The starting design is a nanobody of 120 residues set against the IIB subunit of a Lactobacillus PTS sugar transporter.

Target sequence: MKIVAVCGMGMGSSLIAKMNIDSILNEKGIEGTVENCDVGSVSGHPADWYVATQEIANNMPEEFKKRTIILHDFVNKDEMEKELSKYLF

Starting nanobody: QVKLQQSGGGLVQPGGSLRLSCAASESNSRAYRMGWYRQAPGNQRELVATIVGTRNTKYADSVKGRFTISRDNAKNTVYLQMNNLEPGDTAVYYCNLAIRLTPEELVQYWGQGTQVTVSS

Modelled complex:
Amino acid sequence: MKIVAVCGMGMGSSLIAKMNIDSILNEKGIEGTVENCDVGSVSGHPADWYVATQEIANNMPEEFKKRTIILHDFVNKDEMEKELSKYLF
Amino acid sequence: QVKLQQSGGGLVQPGGSLRLSCAASESNSRAYRMGWYRQAPGNQRELVATIVGTRNTKYADSVKGRFTISRDNAKNTVYLQMNNLEPGDTAVYYCNLAIRLTPEELVQYWGQGTQVTVSS
């Protein structure tokens, strides 16, 4: 599976999200590719799933937004794992 | 609609082994969870085992240590190796494929079922 972490323009937080999601997938024994991009570039990053905060997801095109898992932030790995587990595990 | 074709099953004595197979008609990158369920007469369908990816496995307590689920993604096929079978394992076994279309939308497909009978 392929996951893209989406952040606001000029924010570096999607790289932290990518690192945390990579770690979560590995701990769960799930094969996947994780990339990051800003919201302005999302059309160039087709994926099975997107992850974003609610504010960023509101700015995404509808076709990507409906495959977006909403996270409260990208730094609390335990909360991210709990939320991702609802949909991906 | 994805079709799940099951094979294997049959009659076996207690302590015996069987291997069930289930092949999906199509691949899907979001074809996420596969599993086995079983239903004995008079009971509700119950979970036996699930697999996400190739390594994330879960088992019902009643089959832990005796059953092993595995998956060949290249063949779109899931397997259930059943060892040390007991009469309580007698049931119709159903293959399941879950595809998550969106966070709110899950679609499930079921195989036709195969009878497993454990009897002396």
């Amino acid at each position: 599976m392929k996951i893209v972490a989406v952040c606001g323009m000029g924010m570096g937080s999607s790289l932290i999200a990518k690192m945390n999601i990579d770690s979560i997938l590995n701990e769960k024994g799930i094969e996947g590719t994780v990339e990051n991009c800003d919201v302005g570039s999302v059309s160039g990053h087709p994926a099975d799933w997107y992850v974003a905060t609610q504010e960023i997801a509101n700015n995404m095109p509808e076709e990507f937004k409906k495959r977006t898992i909403i996270l409260h932030d990208f730094v609390n790995k335990d909360e991210m794992e709990k939320e991702l587990s609802k949909y991906l595990f | 609609q994805v079709k799940l074709q099951q094979s294997g099953g049959g009659l076996v004595q207690p302590g015996g082994s069987l291997r069930l197979s289930c092949a999906a008609s199509e691949s899907n990158s979001r074809a996420y969870r596969m599993g086995w369920y079983r239903q004995a007469p008079g009971n509700q369908r119950e979970l036996v085992a699930t697999i996400v990816g190739t390594r994330n496995t879960k088992y019902a307590d009643s089959v832990k240590g005796r059953f092993t689920i595995s998956r060949d993604n290249a063949k779109n096929t899931v397997y259930l190796q059943m060892n040390n079978l007991e009469p309580g394992d007698t049931a119709v076994y159903y293959c399941n494929l879950a595809i998550r279309l969106t966070p709110e939308e899950l679609v499930q497909y079921w195989g036709q079922g195969t009878q497993v009978t454990v009897s002396s």

Residues are numbered sequentially along each chain, not by an antibody scheme. All structures and binding outcomes here are computational estimates, and none has been measured.

In CDR1, S29 hydrogen-bonds to target D48, R30 lies against target D48 and W49 near the like-charged R67, and Y32 rests on target L88. In CDR2, V52 covers target I30 and F89, T54 hydrogen-bonds to target E31, R55 lies over target G29, and N56 touches target I30 and bonds to the backbone of target K28. In CDR3, R100 and P103 sit against target W49 and Y87, R100 also bonds to the Y87 backbone, and T102 meets target K66. This design is the first running best, and every mutant is built on the running best and compared with it.

For mutant R30I/T102L/P103S, predicted affinity falls sharply. No reliable pose emerges, so only the old contacts can guide us. The binder gives up an arginine beside target D48, a threonine at target K66 and a proline against two aromatic rings, and any of these losses could matter.

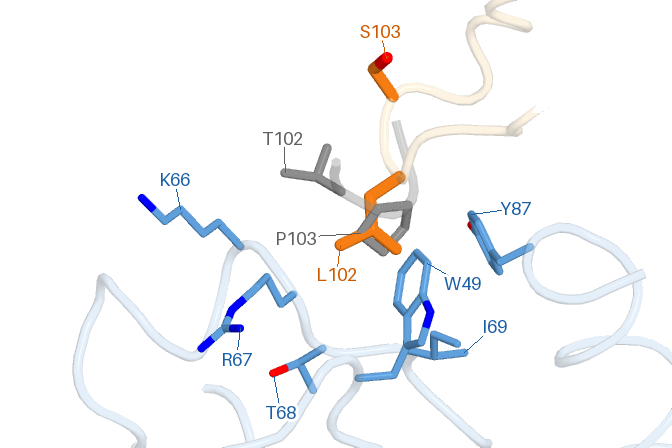
T102L and P103S near target W49, K66 and Y87, with old side chains in gray, new ones in orange and target residues in blue. Only one of the repeated predictions is pictured each time, with dashes for its possible hydrogen bonds; only those that persist from model to model count as bonds in the text.

Mutant Y32H is predicted to bind about as strongly as the running best. The smaller, more polar histidine loses the tyrosine's contact with target L88, and binder R30 slips off target W49. Neither contact seems to contribute much, and the starting design stays.

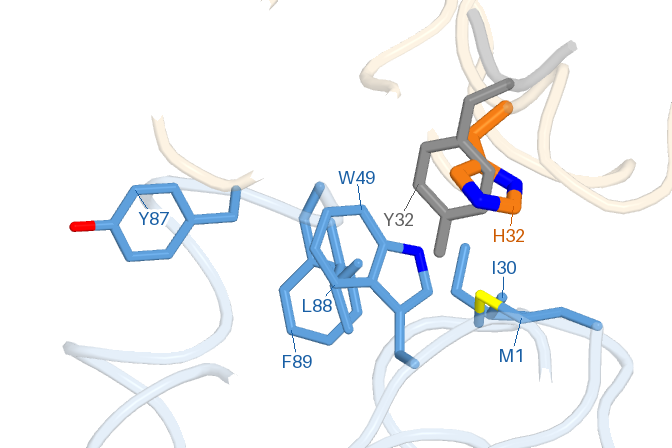
Y32H beside target I30, L88 and F89.

The computed verdict on A31I/R55L is that binding holds steady. Where alanine had no lasting contact, binder I31 reaches the nonpolar target M1, I30 and L88. Binder L55 lies over target K28 and G29 and makes a backbone hydrogen bond with K28, while binder T54 adds one with G29. However, the binder loses hydrogen bonds from S29 to target D48 and from T54 to target E31, as well as R30's contact with target W49. Gains and losses may cancel, and the pair is set aside.

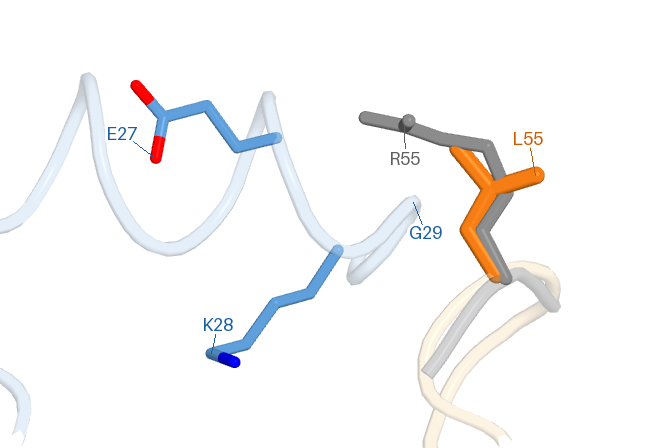
R55L near target E27, K28 and G29, with the old binder laid onto the new pose.

With N56H/R100L/P103W, predicted affinity drops steeply. The complex cannot be placed with confidence. Leucine cannot offer the side-chain hydrogen bonding of R100 at target Y87, tryptophan is far bulkier than proline, and histidine reshapes the contact at target K28. Their effects cannot be separated.

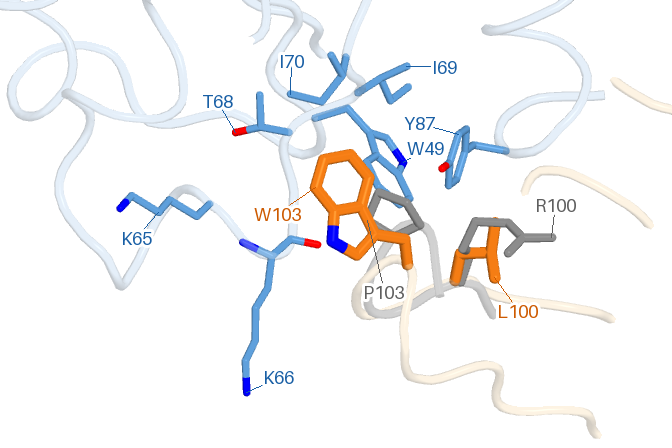
P103W and R100L near target W49, T68 and Y87.

Mutant Y32W/N56W/T102W is expected to bind far less strongly than the running best. It too lacks a dependable pose. The old residues met target L88, I30 and K66, respectively, and a tryptophan in each of the three loops may be more bulk than the interface can hold.

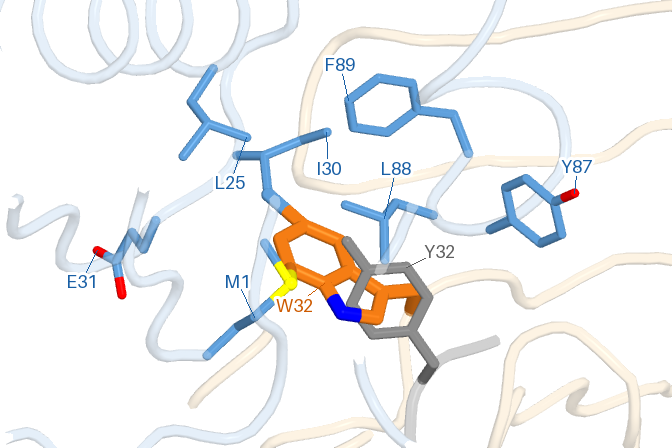
Y32W beside target I30, L88 and F89.

For P103L/Q108E, the modelled verdict is improved binding. Binder L103 keeps proline's contacts with target W49 and Y87 and extends to the strand residues T68 and I69. Leucine also has the backbone NH that proline lacks, and a backbone hydrogen bond to target K66 appears. Binder position 108 makes no lasting contact before or after, which points to the leucine, although this pair cannot prove it. CDR2 shifts too: T54 trades target E31 for bonds to the G29 backbone, R55 bonds to the backbone of target N26, and N56 loses its hold on target K28 and I30. Both substitutions enter the running best.

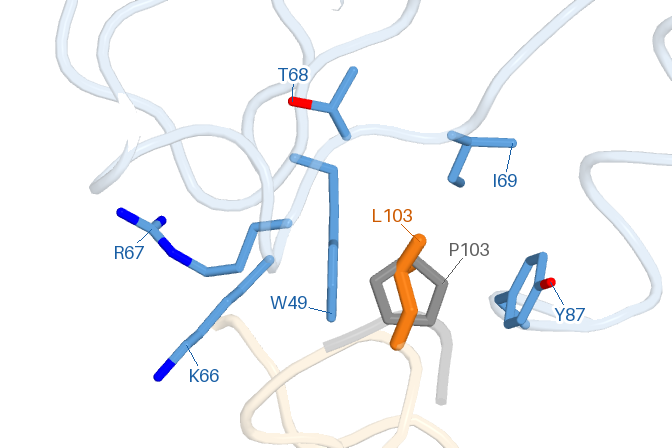
P103L among target W49, K66, T68, I69 and Y87.

Predicted affinity is far lower for R30Y/R55W/L103F. No trustworthy pose is found. Two binder arginines, one now salt-bridged to target D48 and one bonded to target N26, become aromatic, as does the leucine fitted between target W49 and Y87. Crowding is plausible, but cannot be pinned on one position.

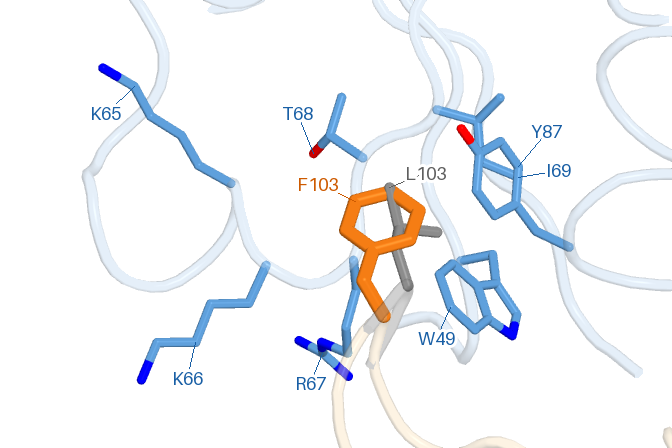
L103F among target W49, T68, I69 and Y87.

Mutant S29D/R30Y/N56S is predicted to bind about as well as the running best. Binder positions 29 and 30 both let go of target D48, and binder Y32 leaves target L88. In exchange, binder S56 settles against target K28, T54 bonds to the K28 backbone, A31 meets target M1 and L103 rests on target K66. The D48 contacts thus look replaceable, and R30Y alone is unlikely to explain the previous result. Nothing is carried forward.

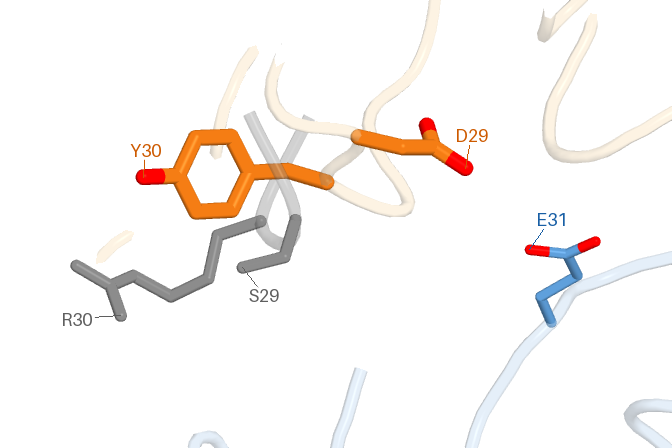
R30Y and S29D with target E31, the old binder laid onto the new pose.

The computed verdict on R55L alone is stronger binding. Arginine's bond to target N26 goes, while leucine stays against target K28 and G29 and forms a backbone hydrogen bond with K28. Binder T54 and N56 also bond to K28, and binder A31 touches target M1, though binder R30 and Y32 lose target W49 and L88. Removing a positive charge beside a lysine may let CDR2 settle onto this helix end. The substitution brought no gain alongside A31I in the starting design, so context seems to matter. It joins the running best.

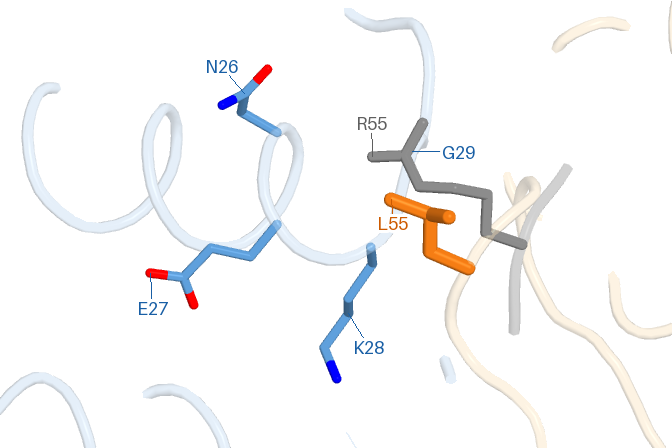
R55L beside target N26, K28 and G29.

With the reversion L103P, predicted affinity plunges. Proline still touches target W49 and Y87, but loses target T68 and K66, including the backbone hydrogen bond. Over in CDR2, T54, L55 and N56 all lose their bonds to target K28. This single substitution isolates the value of L103, which stays, and suggests that it steadies the whole pose.

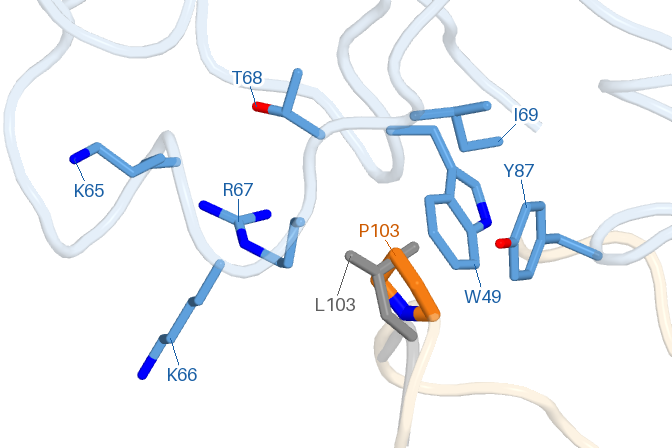
L103P among target W49, K66, T68 and Y87.

Mutant V52W/L55Y/N56Q is expected to bind much more weakly than the running best. Binder W52 retains target F89 but loses target I30, Y55 only grazes target K28, and Q56 has no lasting contact. Binder T54 loses its backbone-to-backbone bonds with target K28 and G29, and A31 leaves target M1, although R30 regains target W49. Three larger side chains probably hold CDR2 too far out for close backbone pairing.

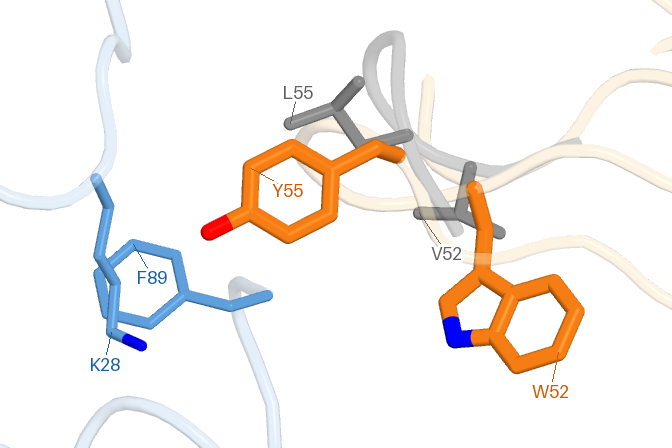
L55Y and V52W near target K28 and F89, with the old binder laid onto the new pose.

For N28T/A31I/Y32N, the modelled verdict is greatly improved binding. Alanine touched only target M1, whereas binder I31 spans target M1, I30 and L88, as a branched hydrocarbon side chain suits this nonpolar patch. Binder positions 28 and 32 make no lasting contact before or after. Isoleucine is the likeliest contributor, but it is not tested alone, and its neighbors may help shape the loop. All three enter the running best.

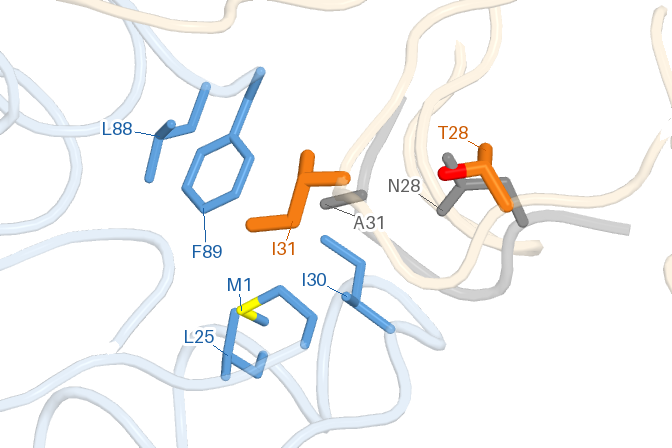
A31I and N28T near target M1, I30 and L88.

Predicted affinity goes down with T54L. Leucine preserves the backbone-to-backbone bonds with target K28 and G29, but has no hydroxyl to continue threonine's side-chain bond to the G29 backbone. That missing bond probably explains the decline, and T54 stays.

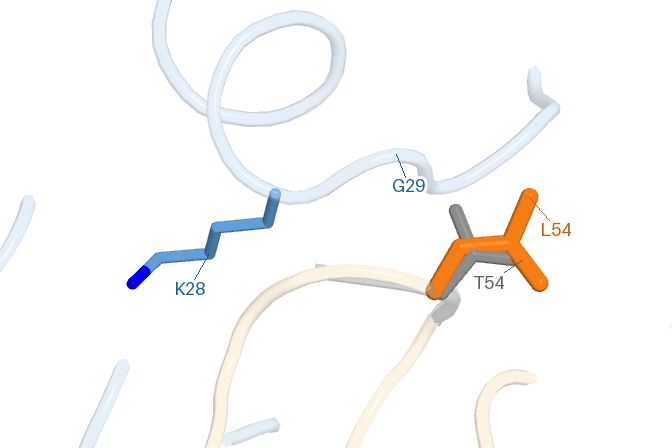
T54L beside target K28 and G29.

Mutant K58Y is predicted to bind far less strongly than the running best. Binder K58 only brushes target F89, and tyrosine makes no lasting contact. Elsewhere, binder N56 loses its bond to target K28, L103 leaves target W49, and R30 loses its salt bridge to target D48, though R30 and S29 still reach D48 in other ways. The local contacts do not explain so large an effect.

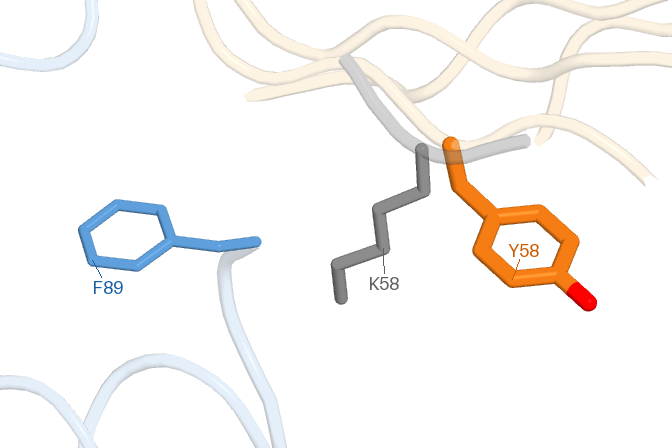
K58Y near target F89.

The computed verdict on N56D/L101V is essentially unchanged binding. Aspartate turns the hydrogen bond with target K28 into a salt bridge, and valine, like leucine, only skims target W49 and R67. Binder I31 gains target F89, while the salt bridge from binder R30 to target D48 disappears. One ion pair may simply offset the other, and the running best stands.

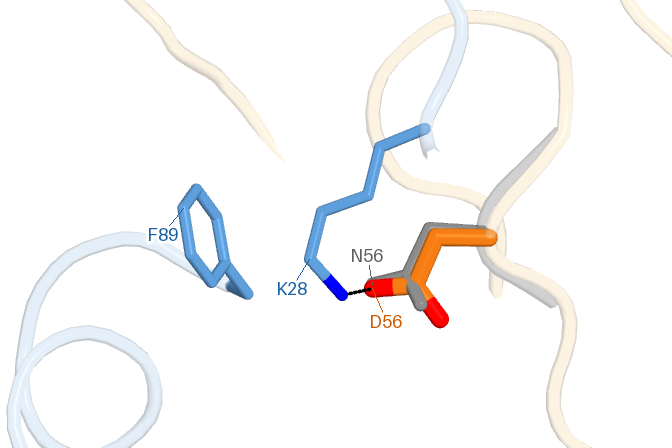
N56D beside target K28 and F89.

For R30T/T54N/L103K, predicted affinity is down by a wide margin. Binder T30 exchanges the salt bridge with target D48 for a bond to the backbone of target E31, and binder S29 loses a backbone bond with target M1. Binder N54, like leucine before it, lacks threonine's side-chain bond to target G29. Binder K103 keeps leucine's contacts and even adds a bond to the backbone of target T68, but brings positive charge near target K66 and an aromatic patch. Keeping contacts does not guarantee favorable chemistry, though no single substitution can be blamed.

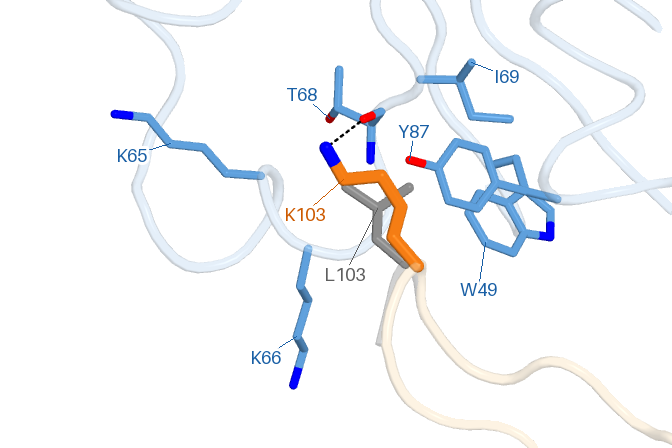
L103K among target W49, K66, T68 and Y87.

Mutant V52W/L103E is expected to bind far more weakly than the running best. It yields no reliable pose. Tryptophan replaces the compact valine on target I30 and F89, and glutamate puts a charge where leucine met target W49 and Y87. Either could be costly, and neither is kept.

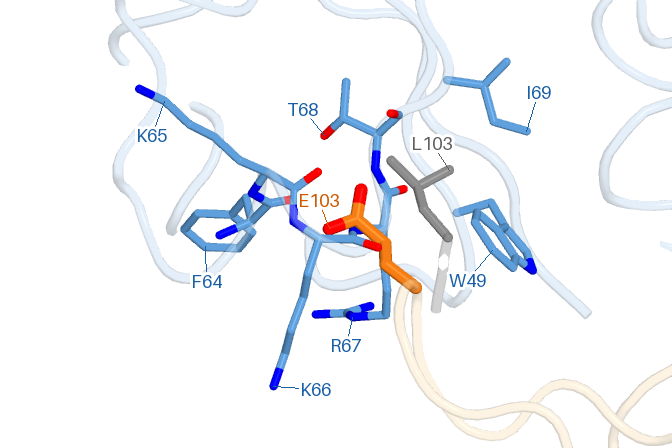
L103E near target W49, K66 and T68, with the mutant laid onto the earlier design's pose.

The best design overall is N28T/A31I/Y32N/R55L/P103L/Q108E. It has a confidently modelled interface and is predicted to bind far more strongly than the start.

Final nanobody: QVKLQQSGGGLVQPGGSLRLSCAASESTSRINRMGWYRQAPGNQRELVATIVGTLNTKYADSVKGRFTISRDNAKNTVYLQMNNLEPGDTAVYYCNLAIRLTLEELVEYWGQGTQVTVSS

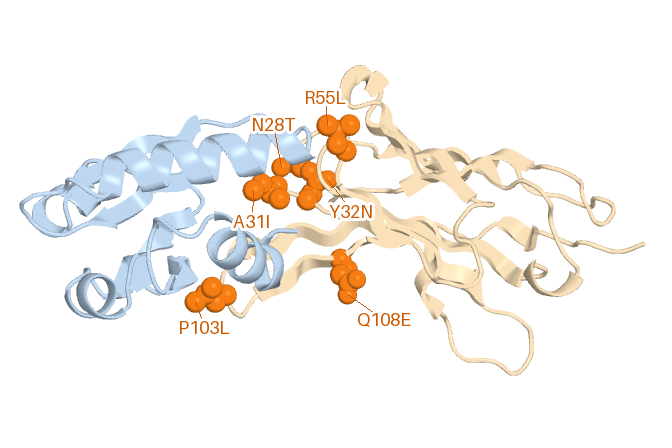
The whole final complex, with the target in pale blue, the binder in pale orange and side chains that differ from the start as orange spheres.

The predictions favor a binder that holds three parts of this target. At target W49, T68 and Y87, they favor leucine at binder 103, with its backbone bonded to target K66 and with R100 and T102 alongside. At target M1, I30, L88 and F89, they favor branched nonpolar side chains, binder I31 and V52, though neither is tested alone. At target K28 and G29, they favor close backbone pairing, with threonine's hydroxyl at binder 54, leucine at 55 and a small polar residue at 56. The contacts from binder 29 and 30 to target D48 appear negotiable, as does the tyrosine at 32.

The predictions argue directly against proline at binder 103, leucine at 54 and tyrosine in place of K58. With less certainty, since these come only in combinations, they disfavor charged or aromatic residues at 103 and bulky aromatics at 52, 55 and 56.